The target is bacterial peptide deformylase, the enzyme that removes the formyl group from the N-terminus of newly made proteins. Its site here was a patch of loops bordered by helix and strand, with polar, acidic and hydrophobic groups close together.

Target sequence: MGLLEIKKYPNPILREKCSSVKEITEEIKKLIKNMFETMYANDGVGLAAPQVGIKKRVIVVDVGQMPIALVNPKILKKKRKTWSMTEGCLSLPEIAVEVKRPQEVEIEGLDKYGKKVNMKVSGFLSRSLQHEIDHLDGILIIDKVGFLKKRRLIKQLMKITS

The starting binder, a 119-residue nanobody: QVQLVESGGGLVQAGGSLRLSCAASGITSSGYSLGWYRQAPGKERELVAGIRSSSGYTYYADSVKGRFTISRDNAKNTVYLQMNSLKPEDTAVYYCAARVFDKGEEIYWGQGTQVTVSS

Co-folded model of the target and the binder:
């Protein structure tokens, strides 16, 4: 059984900066597999390792074209043009936030075999990858709104998750 | 225009089986999933099973894992839900759904088909 527990706000791991993966071990490969299974079982399109209690720079995304796993992902370039869309998060139940992000980014990282990859992505895939990379730095979608709205969202979350 | 047409619901004894079908048309995006959700009276609609488009990844709610199987006939663009070892708790309206991932996420629903499991 590969299902992992999804950590919910205000779990402190969601605010931590995750550690780089030094080696793609069998443990890391198993983590990636379990993260995909956990993501799918929760009807998600992306998941980051801290959301399942692992302080490692590992993300998975599947927006229907192909599953993507990245280890030590880094955004190299952000195109100037931005767009706004409503985002949710499995660690922030019942929260939906309008988030402005670059439409196109260039990302590098390692695949599940440890091979270096570089990709230019746009659209929903780009947004999903940026969302998951934010998790690796303790950044949540509630950080993407103004002070008053953030306070209301946090109060809502504390009622749901406490 | 996305259209989803379900069939195969009905009345069945506990322990029995049913097979639901959903014919999908009008999906133009390469990024989507097809799946089944259900809603029992007085409860919220919940995921039952799904399949991602190009990858073919299948996924299930814990409550049905090991009993239900989702599959796809690529030639007919049809998704099936084989439901075995049915329990009265599985009684619900079952909906086919398409989650389309294009510029954002959009969900399209079928009309629903009633499944009733008698004890």
């Amino acid at each position: 059984m590969g299902l992992l527990e999804i950590k919910k706000y205000p779990n402190p791991i969601l605010r931590e900066k995750c550690s780089s993966v030094k080696e793609i071990t069998e443990e890391i490969k198993k983590l990636i597999k379990n993260m995909f299974e956990t993501m799918y079982a929760n009807d998600g399109v992306g998941l980051a390792a801290p959301q399942v209690g692992i302080k490692k720079r590992v993300i998975v995304v599947d927006v229907g074209q192909m599953p993507i796993a990245l280890v030590n992902p880094k955004i190299l370039k952000k195109k100037r043009k931005t767009w706004s869309m409503t985002e949710g998060c499995l660690s922030l139940p019942e929260i939906a936030v309008e988030v402005k992000r670059p439409q196109e980014v260039e990302i590098e990282g390692l695949d599940k075999y440890g091979k270096k990859v570089n990709m230019k992505v746009s659209g929903f895939l780009s947004r999903s990858l940026q969302h998951e990379i934010d998790h690796l730095d303790g950044i949540l979608i509630i950080d993407k709104v103004g002070f008053l709205k953030k306070r209301r969202l946090i109060k809502q979350l504390m009622k749901i998750t406490s | 225009q996305v259209q989803l047409v379900e069939s195969g619901g009905g009345l069945v004894q506990a322990g029995g089986s049913l097979r639901l079908s959903c014919a999908a048309s009008g999906i133009t995006s390469s990024g989507y999933s097809l799946g089944w959700y259900r809603q029992a009276p007085g409860k919220e609609r919940e995921l039952v099973a799904g399949i991602r488009s190009s990858s073919g990844y299948t996924y299930y709610a814990d409550s049905v894992k090991g009993r239900f199987t989702i599959s796809r006939d690529n030639a007919k663009n049809t998704v099936y839900l084989q439901m075995n070892s049915l329990k009265p708790e599985d009684t619900a309206v079952y909906y086919c759904a398409a989650r389309v991932f294009d510029k954002g996420e959009e969900i399209y629903w079928g009309q629903g088909t009633q499944v009733t499991v008698s004890s």

Numbering is sequential along each chain and follows no antibody scheme. Binding was never measured; every structure and outcome here is a computed prediction. Each trial changed binder residues in the running best, initially the starting design, and was compared with it.

Trial 1 made p.Gly104Thr in CDR3, where glycine grazed target Met85 and Phe124. The variant scored below the start and could not be placed reliably. A branched side chain may have been awkward in this version of the loop.

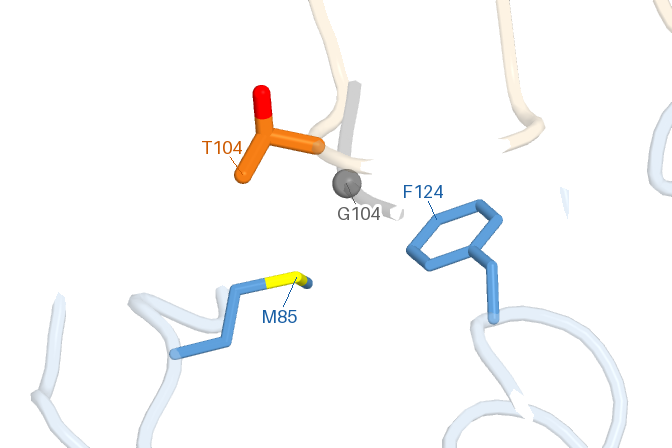
The p.Gly104Thr change near Met85 and Phe124, with the old side chain gray, the new one orange and target residues blue. In every panel, a dashed line is a polar contact in that particular model; the description keeps to bonds found in a majority of the models.

Trial 2 combined p.Gly31Asp and p.Tyr32Lys in CDR1 with p.Ser55Val in CDR2. Gly31 had brushed target Val63, Gly64 and Gln65, Tyr32 had brushed Gly64, and Ser55 had rested on Pro67. The combination scored below the start. Its placement was uncertain, and no single change could be blamed.

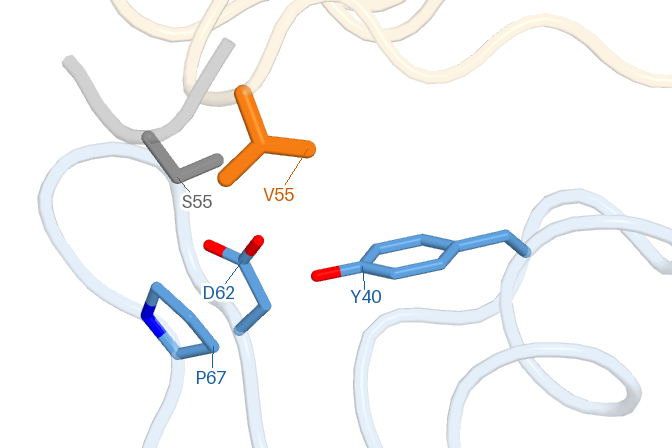
The p.Ser55Val change with target Tyr40, Asp62 and Pro67.

In trial 3, p.Tyr57Phe removed the hydroxyl from a CDR2 ring lying against target Tyr40. This scored below the start, with no dependable binding mode. The hydroxyl had made no evident hydrogen bond to the target, so the contacts left the result unexplained.

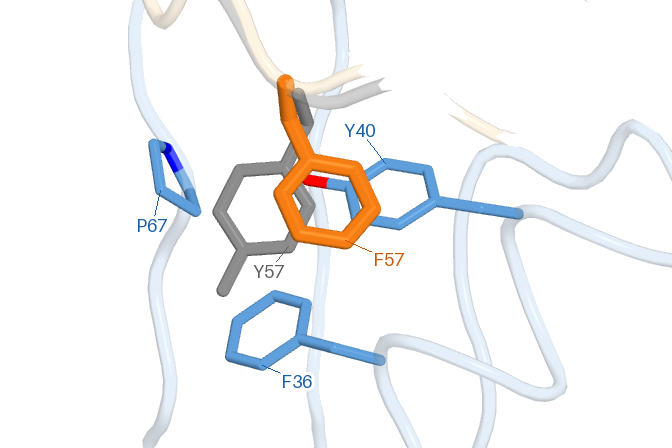
The p.Tyr57Phe change with target Phe36, Tyr40 and Pro67.

Trial 4 brought together p.Arg52Ala, p.Ser55Phe and p.Gly104Ser. In CDR2, Arg52 had leaned on target Tyr40 and hydrogen-bonded to the backbone of target Gly44 and Asp62; Ser55 had met Pro67, and Gly104 had grazed Met85 and Phe124. The result scored below the start and docked unconvincingly. Alanine cannot make arginine's side-chain hydrogen bonds, a plausible but unisolated cause.

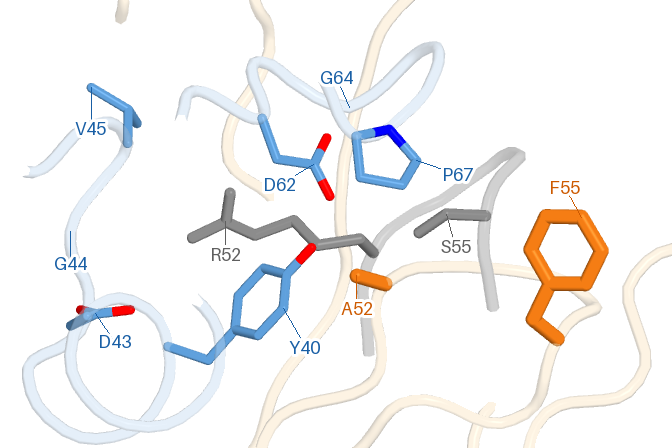
The p.Arg52Ala and p.Ser55Phe changes with target Tyr40, Gly44, Asp62 and Pro67.

Trial 5 paired p.Phe101Met with p.Lys103Gln in CDR3. Phe101 had nestled among target Val45, Val63 and Phe124, while Lys103 skimmed Trp83 and Met85. The pair scored below the start, leaving the complex ill defined. Flexible methionine may have filled that hydrophobic patch less well than a flat ring.

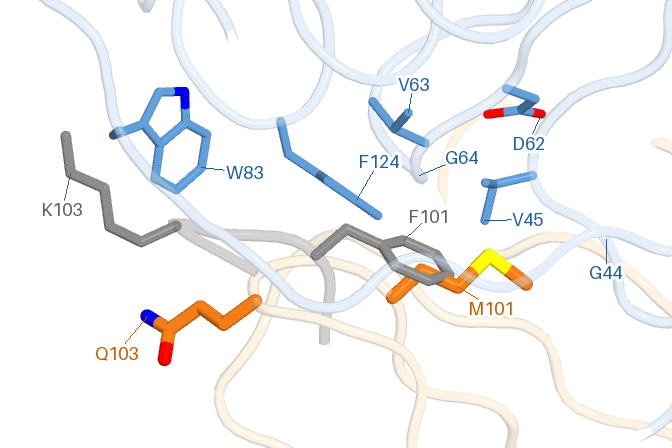
The p.Phe101Met and p.Lys103Gln changes with target Val45, Val63, Trp83 and Phe124.

Trial 6 tested p.Arg99Lys, at a CDR3 arginine that lay against target Asp43, formed a salt bridge with it and hydrogen-bonded to its backbone. It scored about level with the start, which stayed the running best. Lysine kept the packing and salt bridge without the backbone bond, suggesting that positive charge mattered most.

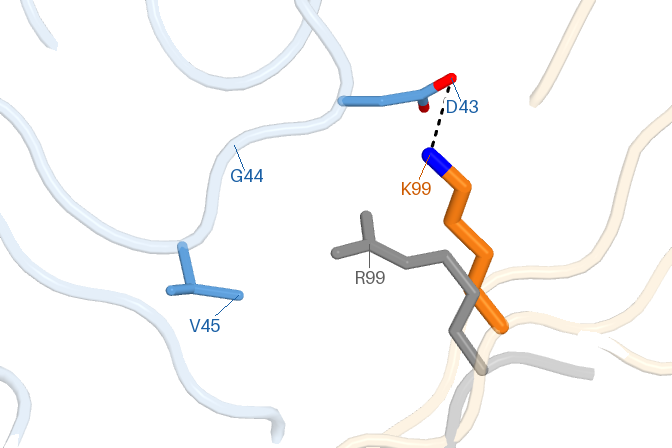
The p.Arg99Lys change with target Asp43, Gly44 and Val45.

Trial 7 made p.Ser30Lys in CDR1, where serine lightly touched target Gly64 and Gln65. The score was essentially unchanged, and lysine was not kept. It lay along Gln65, and packing appeared elsewhere, including binder Lys103 against target Trp83, but these additions apparently mattered little.

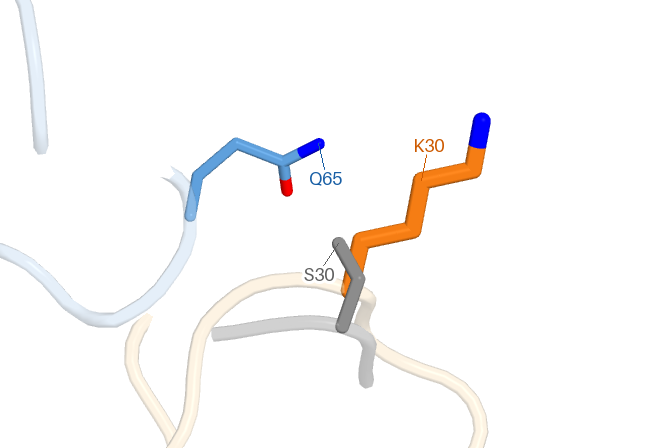
The p.Ser30Lys change with target Gln65.

In trial 8, p.Glu105Pro replaced a CDR3 glutamate resting on target Phe124. The variant scored far above the start and became the running best. Proline sat against target Thr86 and Gly88, binder Asp102 reached Phe124, and binder Ser33 gained a hydrogen bond to target Asp43 as Tyr37 in the binder framework lost one. Proline probably helped by stiffening the loop and removing a charge from a hydrophobic surface.

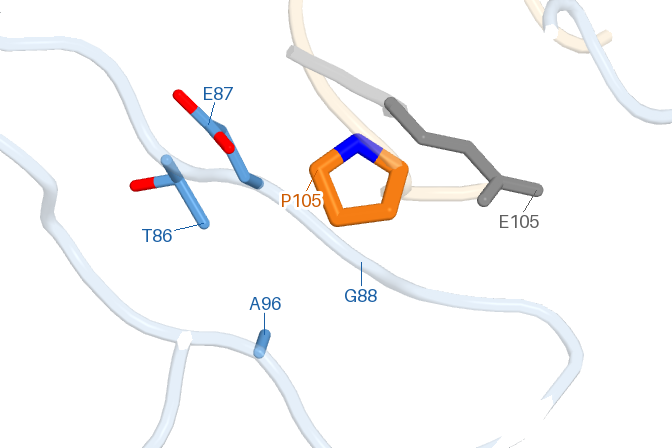
The p.Glu105Pro change with target Thr86, Glu87 and Gly88.

Trial 9 joined p.Arg52Leu to p.Asp102Gly. Arg52 had engaged target Tyr40 and the backbone of target Gly44 and Asp62, and Asp102 had touched Phe124. This scored far below the running best, with no credible docking. Leucine offers bulk without side-chain hydrogen bonds, although glycine may also have loosened CDR3.

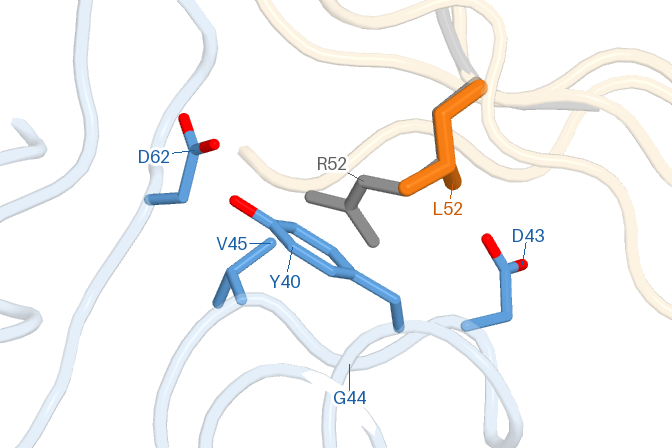
The p.Arg52Leu change with target Tyr40, Gly44 and Asp62.

Trial 10 comprised p.Gly31Asn, p.Arg99Glu and p.Pro105Asn. The old residues had, respectively, grazed target Val63 and Gly64, paired with Asp43, and rested on Thr86 and Gly88. The design scored far below the running best and could not be positioned with confidence. Glutamate facing Asp43 would turn attraction into repulsion, and proline's rigidity was lost too.

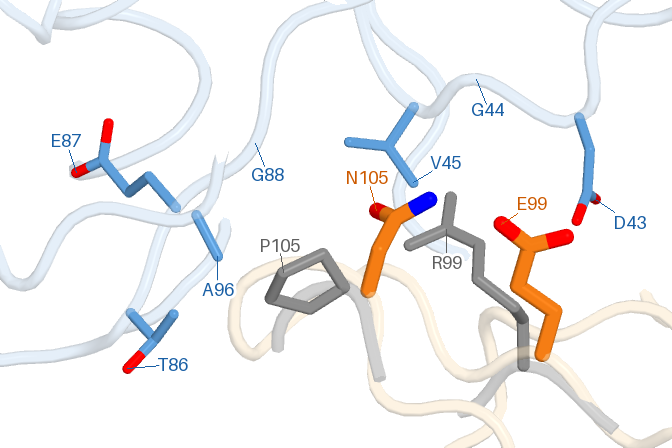
The p.Pro105Asn and p.Arg99Glu changes with target Asp43, Thr86 and Gly88.

Trial 11 applied p.Gly31Leu, p.Tyr57Leu and p.Arg99Lys. Gly31 had skimmed target Val63 and Gly64, Tyr57 had covered Tyr40 and Ala41, and Arg99 had held Asp43. Together they scored far below the running best, and the binding mode was unresolved. Since Lys99 had been tolerated in the starting design, the leucines were the likelier cause.

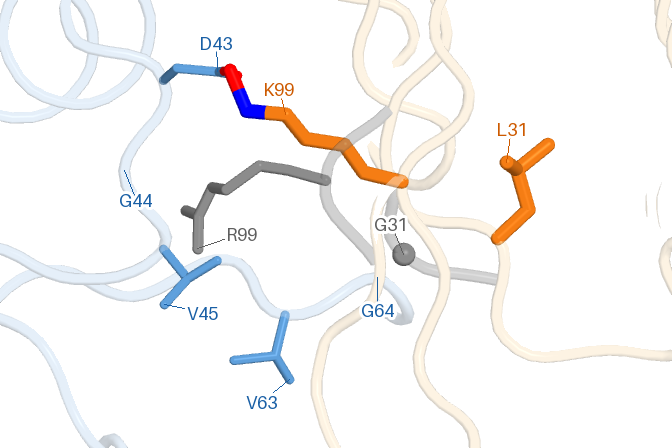
The p.Arg99Lys and p.Gly31Leu changes with target Asp43, Val63 and Gly64.

Trial 12 coupled p.Ser30Asn, at a light contact with target Gly64 and Gln65, to p.Arg52Ala, which removed the arginine spanning target Tyr40, Gly44 and Asp62. The score fell far below the running best, without a trustworthy placement. Position 30 had accepted lysine, so suspicion fell mainly on losing Arg52.

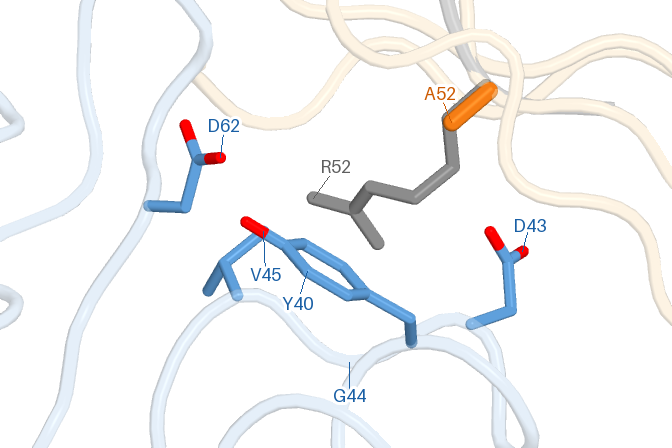
The p.Arg52Ala change with target Tyr40, Gly44 and Asp62.

Trial 13 made p.Ser54Met and p.Ser55Thr in CDR2. In the running best, Ser54 only brushed target Asp62 and Gly64, and Ser55 had no lasting contact. The pair scored above that design and replaced it. Methionine lay across target Gly64 and Gln65, threonine grazed these and Pro67, and binder Phe101 reached Gly64. Fuller coverage of this loop probably helped, though the credit could not be divided.

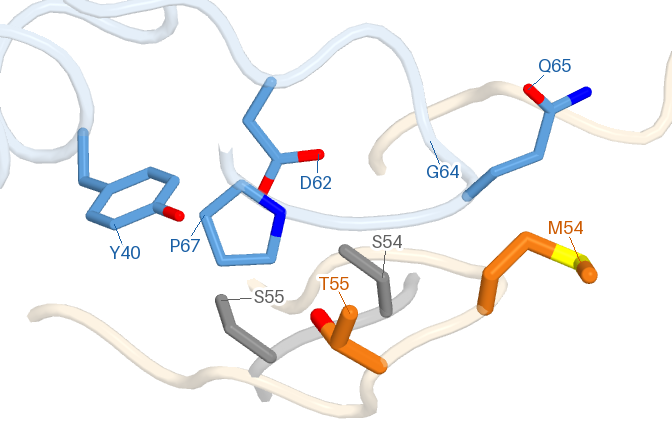
The p.Ser54Met and p.Ser55Thr changes with target Gly64, Gln65 and Pro67.

In trial 14, p.Gly31Phe put a ring where glycine had skimmed target Val63 and Gly64. It scored far below the running best. Phenylalanine met target Gln65 and binder Arg99 gained a salt bridge to Asp43, but binder Leu47 and Pro105 lost contact with target Ala41 and Gly88, respectively. The added bulk may have disturbed how the nanobody was seated.

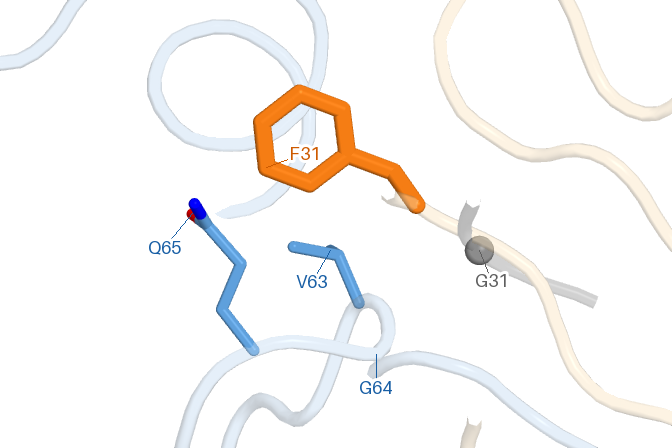
The p.Gly31Phe change with target Val63, Gly64 and Gln65.

Trial 15 combined p.Tyr57Ile, p.Gly104Thr and p.Ile107Thr. Tyr57 had lain against target Tyr40, Gly104 had grazed Met85 and Thr86, and Ile107 in CDR3 made no persistent contact. The variant scored above the running best, and all three changes were carried forward. The binder shifted: Ile57 still met Tyr40, Thr104 brushed Met85, and Thr107 stayed clear. Binder Ser30 gained a hydrogen bond to target Gln65, while binder Glu44 came near the like-charged target Glu94. The new seating may explain why Thr104, unfavorable alone in trial 1, was now accommodated; no single change could be credited.

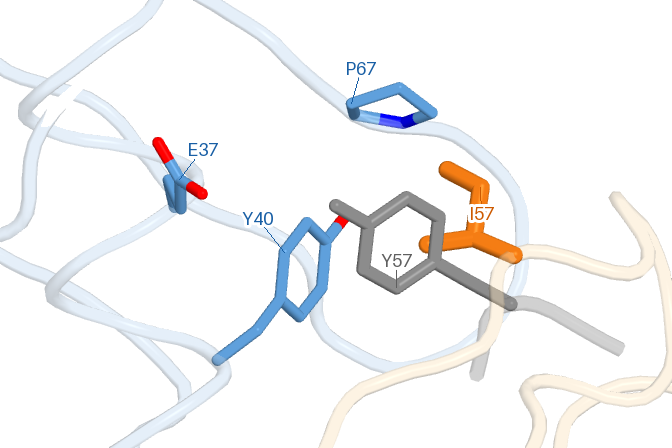
The p.Tyr57Ile change with target Glu37, Tyr40 and Pro67.

Trial 16 repeated p.Gly31Phe, with glycine now brushing target Gly64 and Gln65. It scored roughly even with the running best and was not adopted. The ring lay against both residues, but binder Ser30 and Met54 lost their hold on Gln65. The shifted binder apparently had room for the ring, which merely traded contacts.

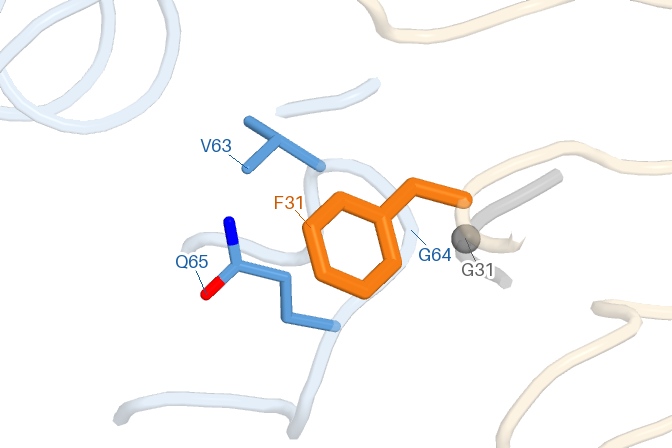
The p.Gly31Phe change with target Val63, Gly64 and Gln65.

Trial 17 paired p.Gly31Ser, beside target Gly64 and Gln65, with p.Phe101Leu, at the ring contacting Val45, Val63, Gly64 and Phe124. These scored far below the running best. Serine made only glancing contacts, binder Ser30 lost its bond to Gln65, and leucine retained only Val63. Underfilling the hydrophobic patch was the likely cause, though it was not isolated.

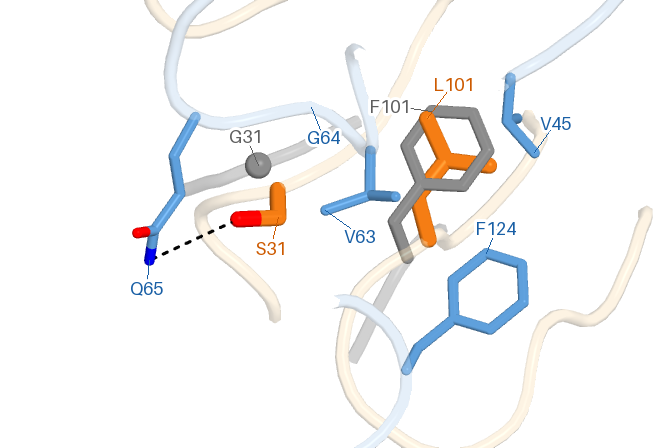
The p.Phe101Leu and p.Gly31Ser changes with target Val45, Val63, Gln65 and Phe124.

Trial 18 made p.Ile57Val and p.Pro105Phe. Ile57 had rested on target Tyr40, and Pro105 now on Met85 and Phe124. The variant scored far below the running best. Both replacements kept those contacts and Phe105 added target Val45, while the salt bridge of binder Arg52 moved from target Asp62 to Asp43. The extra packing perhaps could not repay losing proline's constraint, though valine may have contributed.

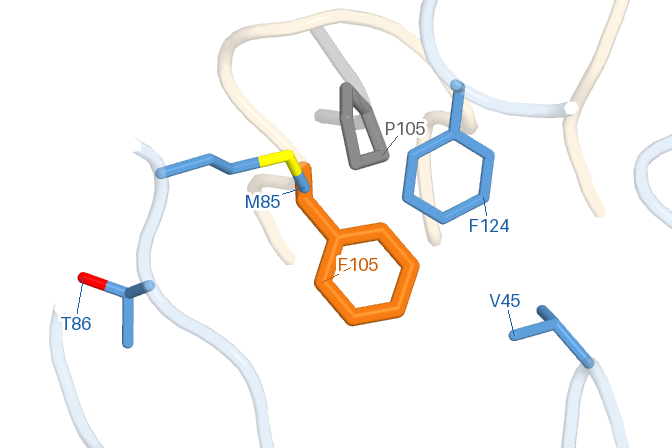
The p.Pro105Phe change with target Val45, Met85, Thr86 and Phe124.

The best design overall came from trial 15 and carried p.Ser54Met, p.Ser55Thr, p.Tyr57Ile, p.Gly104Thr, p.Glu105Pro and p.Ile107Thr. It scored far above the start, with a confidently predicted interface.

Final sequence: QVQLVESGGGLVQAGGSLRLSCAASGITSSGYSLGWYRQAPGKERELVAGIRSMTGITYYADSVKGRFTISRDNAKNTVYLQMNSLKPEDTAVYYCAARVFDKTPETYWGQGTQVTVSS

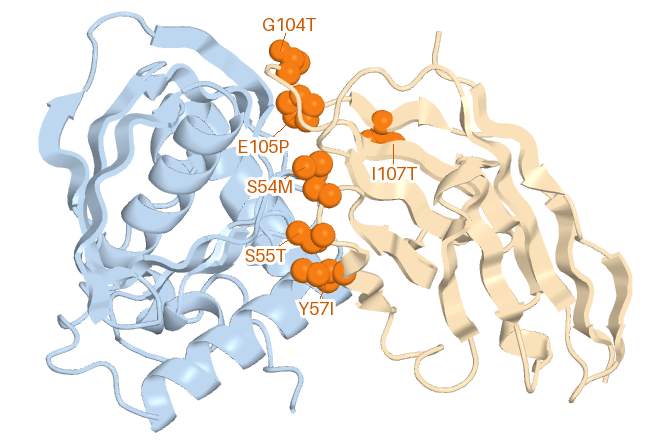
The whole final complex, with the target pale blue, the binder pale orange and side chains that differ from the start as orange spheres.

For this target, the predictions favor a positive side chain at binder position 99, facing target Asp43, and arginine at 52, reaching the target's Gly44 and Asp62 backbone and pairing with the Asp62 carboxylate. They favor phenylalanine at 101 against target Val45, Val63 and Phe124, and proline at 105 beside Met85 and Phe124, the only change that clearly helped by itself. Around this core, binder Ile57 and Tyr59 covered target Tyr40, binder Met54 and Ser30 engaged Gln65, and binder Tyr37 hydrogen-bonded to Asp43.

The predictions argue against an acid at 99, a smaller or more flexible side chain at 101, and replacing Arg52 or Pro105, although these warnings came from combined changes. Bulk at 31 never helped, and its cost, like that of threonine at 104, appeared to depend on the rest of the binder.